User: Which surface of the target, an ATP-binding domain-containing protein from Adlercreutzia, does this nanobody cover?

Target: PVGGLVAVERHGDEPRFVRCRDTAGVLAAVDAAVERWRAAGRRTLGIIAKSDFLAARYAELIGRVHEVALITDETDTYPGGIVVTSVRLAKGLEFDEAVLLDADGHQYATEADRHLLYVAVTRAMHGLTILYRDEPSPFLR

Starting nanobody: QVQLVESGGGLVQAGGSLRLSCAASGSVDVDTEGGWYRQAPGKQRELVAAIDSDDYTIYADSVKGRFTLSRDNAKNTVYLQMNSLKPEDTAVYYCNVDEGGDYWGQGTQVTVSS

Here is the predicted structure of the unmutated complex.
């Protein structure tokens, strides 16, 4: 259940679940999360995609509007500001706020994906926004 | 030798449609990850649409609701269906496949007249 994964010890606000019908909706939700992050005066915002490929492509799209840093295997210094990363590369990092992209049941369907979601939802210290297009992954329930 | 061959470009009136194809040959397989980019004169190449190995697609805001990326693994071909074309869509369109390295086609010109 969503409560199970999200109820893992976090000391911030309740997660925000946002349905995004298409990529434009995802980008608009990211814009809103950036505005909230900036208004809160936080240092870091993590935008997390399931895979390295999707992280890179989202970084290209988001980077048209916002100054972002993409985490890759080559990264050895983790900057402040807006960071885009895959779940794999987010392991061991913490962010003041985080946005989990494309958290659909179709994207996160297997037991291995359940572990990826656990990693992703535990990266945020204060606020977590979870985006999905059709239905949130059942592992988030 | 890896080859990506774009086709389907051309001149079309605003409001019209085109379907771009990107056929892969050699050892490159389109069932991995890839997409379409475009470059207008004097501008940087920009992502138009991307598709991952699970057929998950994302699109640039500028083509929202007008372009559809699809893939036919049996034909080793990626498609970009472009509807409701605008003069702002005029550019050279490049397909890209990400399989152990970046592979790019030579590009196909799309020109949309008003």

Advisor: It covers a helical face carrying the target's Phe53, Leu54, Arg57, Tyr58, Glu60, Leu61 and Arg64, along with Thr23 and Ala24 and the loop residues Asp102, Gln107 and Arg133. The binder meets it mainly with CDR2 and the framework. Numbering runs sequentially along each chain, not by an antibody scheme. All structures and changes in binding here are computed, not measured.

User: Is binding lost with Asp52Tyr+Tyr56Pro in the binder?

Advisor: Yes, predicted binding declines sharply. In the starting design, our current lead, CDR2's Asp52 rests on the target's Phe53 and Leu54. The binder's Tyr56 lies against the target's Leu54, Asp102, Gln107 and Arg133, hydrogen bonding to Asp102 and Arg133. The mutant has no reliable placement, and this pair alone cannot show which mutation is responsible.

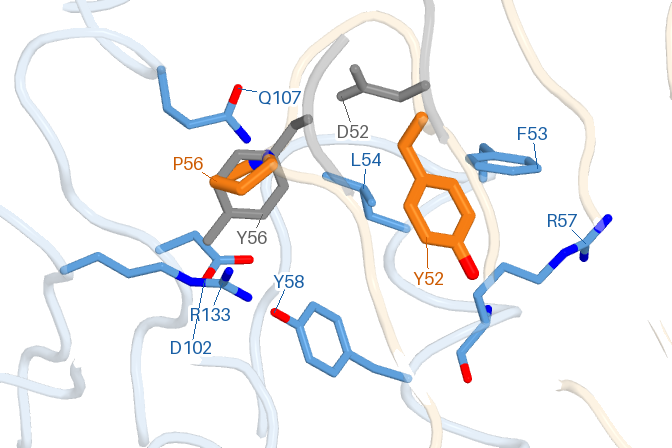
Asp52Tyr+Tyr56Pro overlaid on the lead's pose near target Phe53, Leu54 and Arg133, with old side chains gray, new ones orange and target residues blue. The close-ups each come from a single predicted structure, whose polar contacts are dashed; only those that persist from model to model count as bonds in the text.

User: In which direction does Glu33Asp+Tyr56Ser push binding?

Advisor: Far downward, in the prediction. Asp33 in CDR1 touches the target's Phe53 as Glu33 does. The binder's Ser56 still meets target Leu54 and hydrogen bonds to Gln107, but loses Asp102 and Arg133. A new backbone hydrogen bond from binder Leu47 to target Glu60 does not compensate. The missing ring is the likelier cause.

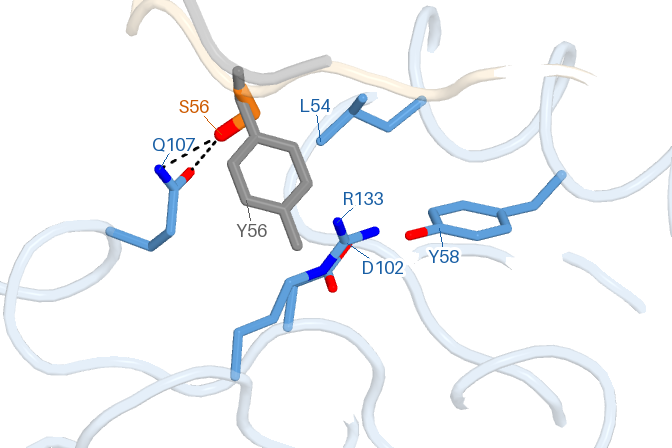
Tyr56Ser beside target Leu54, Asp102, Gln107 and Arg133.

User: Is the Asp52Leu mutant worse at binding than the current lead?

Advisor: Yes, it is predicted to be much worse. Leucine might seem suited to the target's hydrophobic Phe53 and Leu54, yet no dependable pose emerges. Aspartate's small polar head may fit this spot better or help shape CDR2.

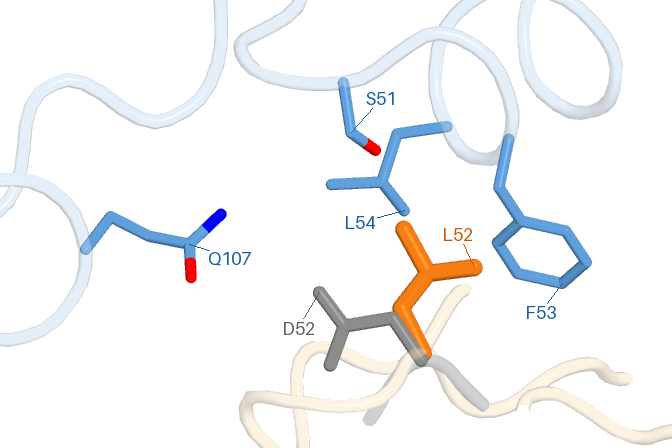
Asp52Leu overlaid on the lead's pose near target Phe53, Leu54 and Gln107.

User: Is Tyr56Ser on its own a stronger binder?

Advisor: No, it is modelled as far weaker, with an uncertain position on the target. This mutation therefore suffices for a large loss without Glu33Asp. Serine is probably too short to span the gap between the target's Leu54 and Arg133.

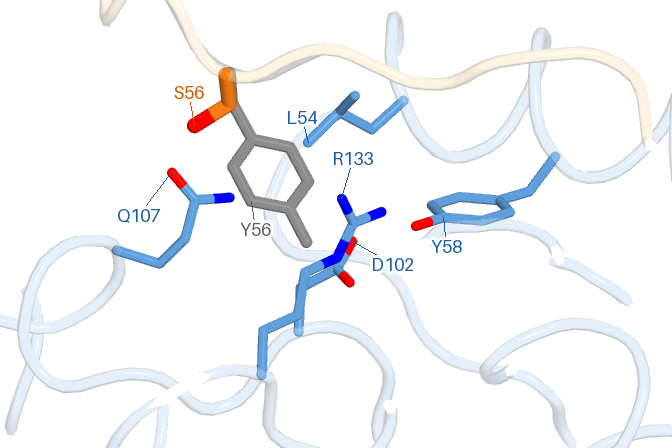
Tyr56Ser overlaid on the lead's pose among target Leu54, Asp102 and Arg133.

User: Consider Tyr56Pro alone. Does it raise, lower or preserve binding?

Advisor: It lowers predicted binding greatly, and no trustworthy complex results. Like serine, proline lacks the reach for tyrosine's contacts, and it also restricts the CDR2 backbone. It could account for the first mutant's loss even without Asp52Tyr.

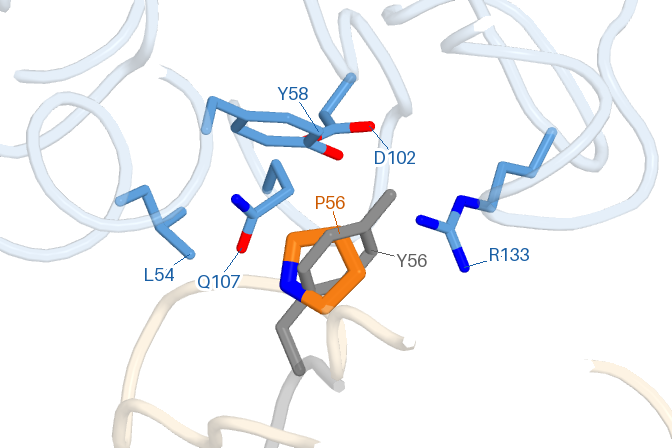
Tyr56Pro overlaid on the lead's pose among target Leu54, Gln107 and Arg133.

User: Does Ile51Leu gain or lose affinity compared with the current lead?

Advisor: It loses predicted affinity. Either side chain at this CDR2 position only grazes the target's Phe53, so the contacts do not explain the drop. Isoleucine's branching may help support the loop.

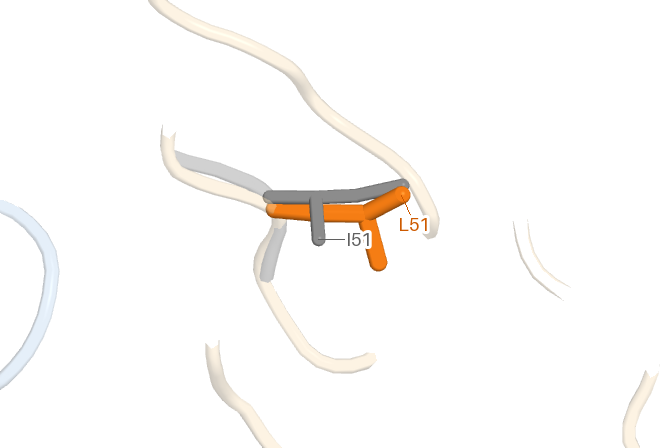
Ile51Leu, with no target residue close enough to be drawn.

User: Is binding lost with Ile51Arg?

Advisor: Yes, computed binding falls steeply, and the mutant cannot be placed with confidence. Since the binder's Ile51 hardly meets the target, I infer a structural role, which a long, charged side chain would disturb more than leucine does.

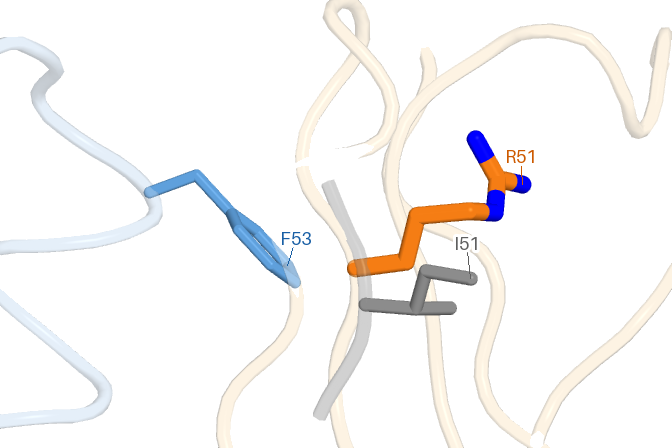
Ile51Arg near target Phe53.

User: Which way does Tyr59Gly push binding?

Advisor: Downward, according to the model. This CDR2 residue hydrogen bonds to the target's Thr23 through its backbone, and glycine keeps that bond. The loss may instead reflect a looser strand once the ring is gone.

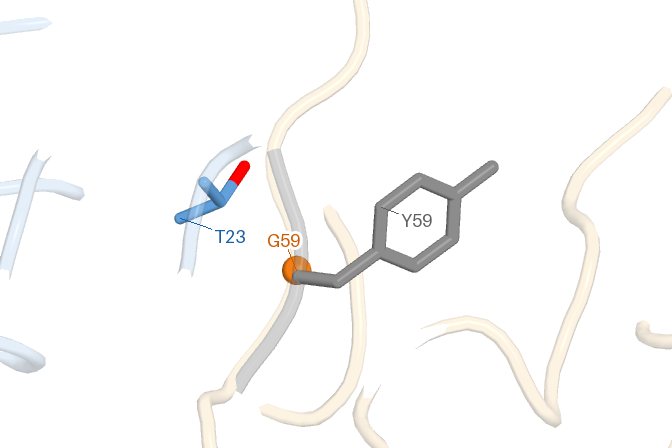
Tyr59Gly beside target Thr23.

User: Is Asp31Asn+Tyr56Ser worse than the current lead?

Advisor: Yes, far worse in the prediction, with no settled pose. Asp31 in CDR1 has no consistent target contact to lose. Tyr56Ser already causes a large drop alone, so all we learn about Asp31Asn is that it offers no rescue.

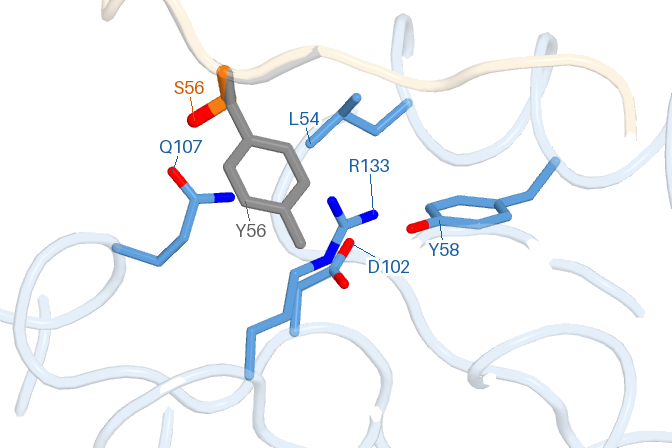
Tyr56Ser from this pair, overlaid on the lead's pose near target Leu54, Asp102 and Arg133.

User: Is the Ile58Tyr mutant a stronger binder?

Advisor: No, it is expected to be much weaker. The binder's Ile58, in CDR2, nestles against Arg57, Tyr58 and Leu61 of the target helix. With tyrosine the arrangement becomes uncertain, plausibly because a long, flat ring cannot fit where a compact, branched side chain does.

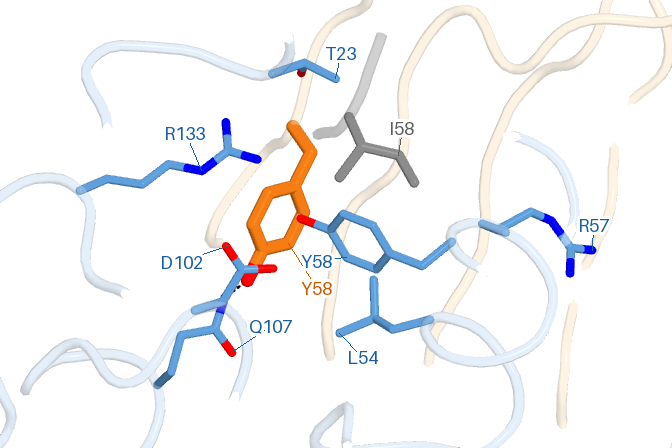
Ile58Tyr near target Leu54, Arg57 and Tyr58.

User: Does Ile58His raise, lower or preserve binding?

Advisor: It lowers it substantially in the model, again without a reliable pose. Histidine is smaller than tyrosine but still flat, and it is polar. The target's patch around Tyr58 and Leu61 seems to prefer an aliphatic partner.

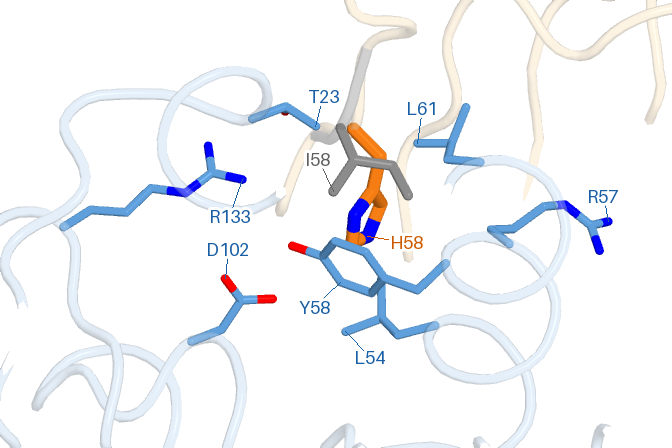
Ile58His overlaid on the lead's pose near target Arg57, Tyr58 and Leu61.

User: Explain whether Tyr56Phe+Tyr59Phe gains or loses affinity.

Advisor: It gains predicted affinity and becomes the current lead, so both mutations carry forward. The binder's Phe56 still lies against target Leu54, Asp102, Gln107 and Arg133, though the hydroxyl's hydrogen bonds are gone. Binder Phe59 keeps the backbone bond to target Thr23, and framework Leu47 now touches target Glu60. Filling the space at position 56 apparently matters more than those hydrogen bonds, but neither mutation can claim the gain alone.

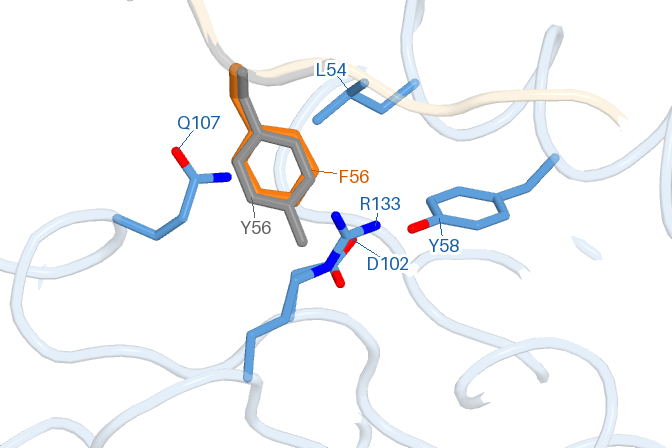
Tyr56Phe among target Leu54, Asp102, Gln107 and Arg133.

User: Is binding lost when Asp52Glu is added to that lead?

Advisor: Yes, predicted binding drops heavily. Here the binder's Asp52 rests on the target's Phe53, while the mutant finds no convincing placement. Glutamate keeps the charge and adds just one methylene. Together with the leucine result, this suggests that both size and polar character matter.

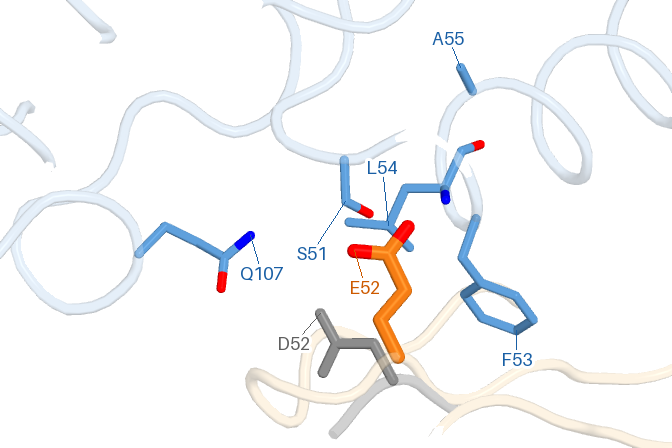
Asp52Glu overlaid on the lead's pose near target Ser51, Phe53 and Leu54.

User: In which direction does Glu33Asp+Phe59Tyr push binding?

Advisor: Nowhere; predicted binding stays about level, and the lead is unchanged. The binder's Asp33 still touches target Phe53, and its Tyr59 retains the backbone bond to target Thr23. Unless the effects cancel, both swaps are tolerated, which hints that Phe56 drives the earlier gain.

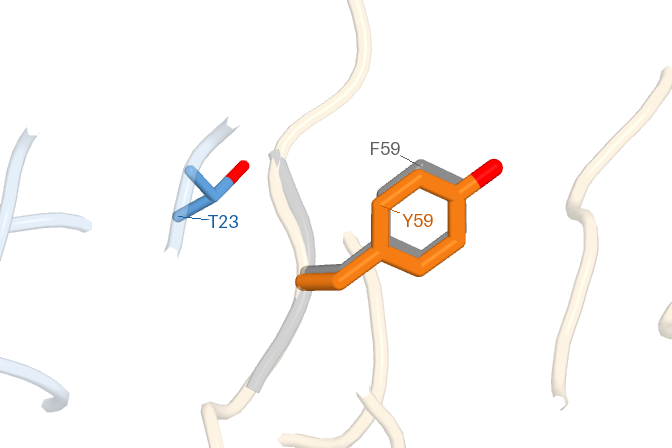
Phe59Tyr beside target Thr23.

User: Is the Gly34Ala mutant worse than the current lead?

Advisor: Yes, it is computed to be far worse. Both residues at this CDR1 position merely brush the target's Phe53, but elsewhere binder Leu47 loses target Glu60 and binder Ile58 loses target Leu61. The added methyl may shift how the nanobody sits on the helix.

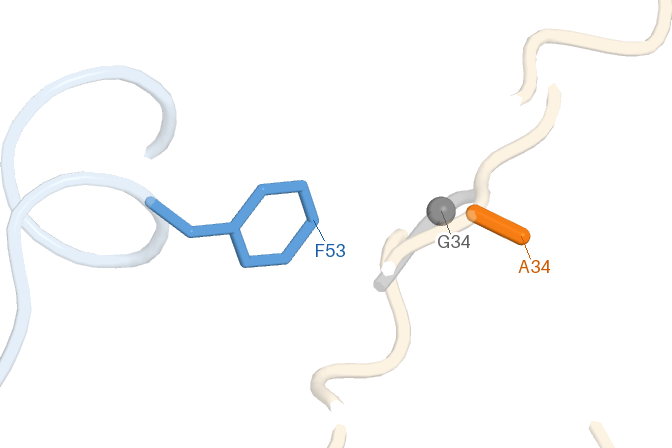
Gly34Ala near target Phe53.

User: Does Glu33Leu+Ile58Pro make a stronger binder?

Advisor: No, a much weaker one is predicted, with no dependable pose. The pair replaces the binder side chains that meet target Phe53 and the Arg57, Tyr58 and Leu61 patch. Proline could distort the CDR2 strand, but the two effects cannot be separated.

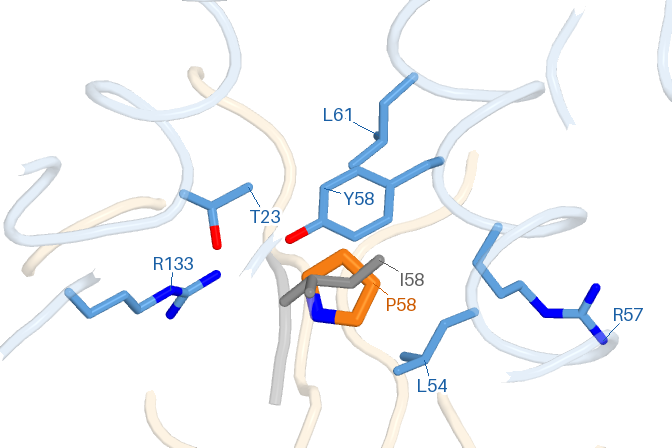
Ile58Pro overlaid on the lead's pose near target Arg57, Tyr58 and Leu61.

User: Consider Thr57Ala. Does it raise, lower or preserve binding?

Advisor: It lowers modelled binding markedly. The binder's Thr57 makes a backbone hydrogen bond to the target's Arg133, whereas alanine has no lasting contact. Alanine has the same backbone atoms, so threonine's branched side chain presumably helps hold this part of CDR2 in position.

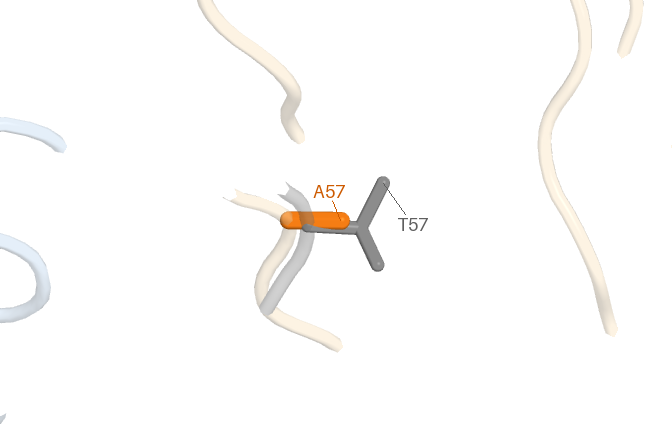
Thr57Ala, with the earlier binder overlaid on the mutant's pose and no target residue close enough to be drawn.

User: Does Phe56Arg gain or lose affinity against the current lead?

Advisor: It gains affinity in the prediction and takes the lead. The binder's Arg56 keeps the contacts with target Leu54, Asp102, Gln107 and Arg133, and adds salt bridges to Asp102 and Asp104. Nearby, binder Asp52 regains target Leu54 and hydrogen bonds to Gln107, while binder Asp54 forms a salt bridge with target Lys50. Arginine's long chain probably fills the ring's space while its charge suits the acidic loop, outweighing repulsion from the target's nearby Arg133.

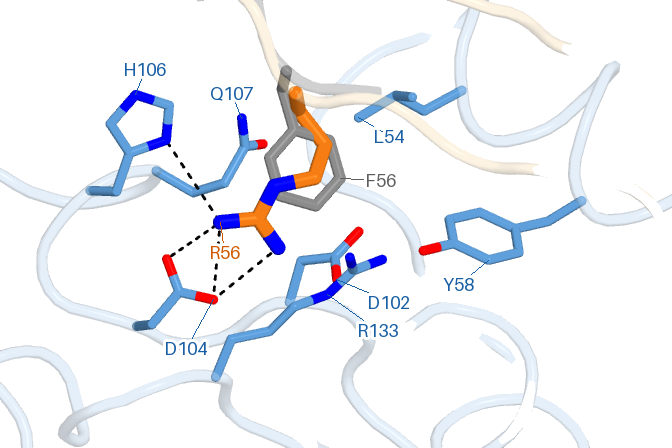
Phe56Arg among target Leu54, Asp102, Asp104, Gln107 and Arg133.

User: Which design is best overall?

Advisor: The one carrying Tyr56Arg+Tyr59Phe. It is predicted to bind far better than the starting nanobody, and its interface is modelled with confidence.

Final nanobody: QVQLVESGGGLVQAGGSLRLSCAASGSVDVDTEGGWYRQAPGKQRELVAAIDSDDRTIFADSVKGRFTLSRDNAKNTVYLQMNSLKPEDTAVYYCNVDEGGDYWGQGTQVTVSS

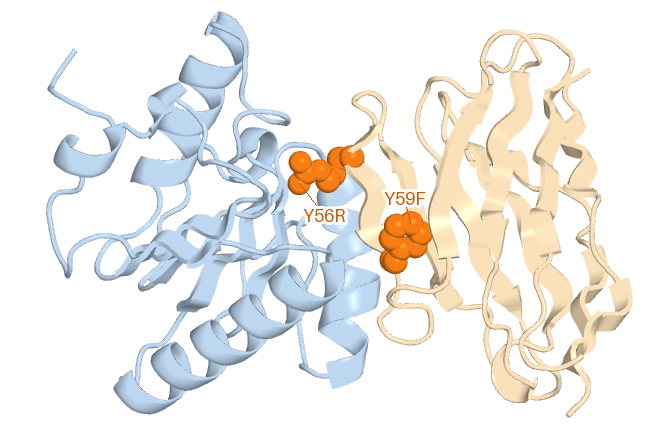
The whole final complex, with the target pale blue, the binder pale orange and the side chains that differ from the start as orange spheres.

User: What does this target want from a binder?

Advisor: The predictions favor an interface built around CDR2. Binder position 56 needs a large side chain that reaches from target Leu54 to the loops beyond, and arginine does best, pairing with Asp102 and Asp104. Position 58 favors isoleucine against target Arg57, Tyr58 and Leu61, and position 52 favors aspartate beside target Phe53 and Leu54. Position 59 bonds to target Thr23 through its backbone and accepts either aromatic ring tried. The binder's Gly34, Ile51 and Thr57 are best kept, probably because they support this geometry.

Around that core, binder Tyr37 and Asn96 hydrogen bond to target Arg57, binder Leu47 lies along the helix, and binder Glu46 pairs with target Arg64, although no mutant tests these positions.

In the binder, the predictions argue against serine or proline at 56, rings at 58, leucine or glutamate at 52, and glycine at 59. They also counsel caution with seemingly mild swaps such as Gly34Ala or Ile51Leu, even where a residue scarcely meets the target.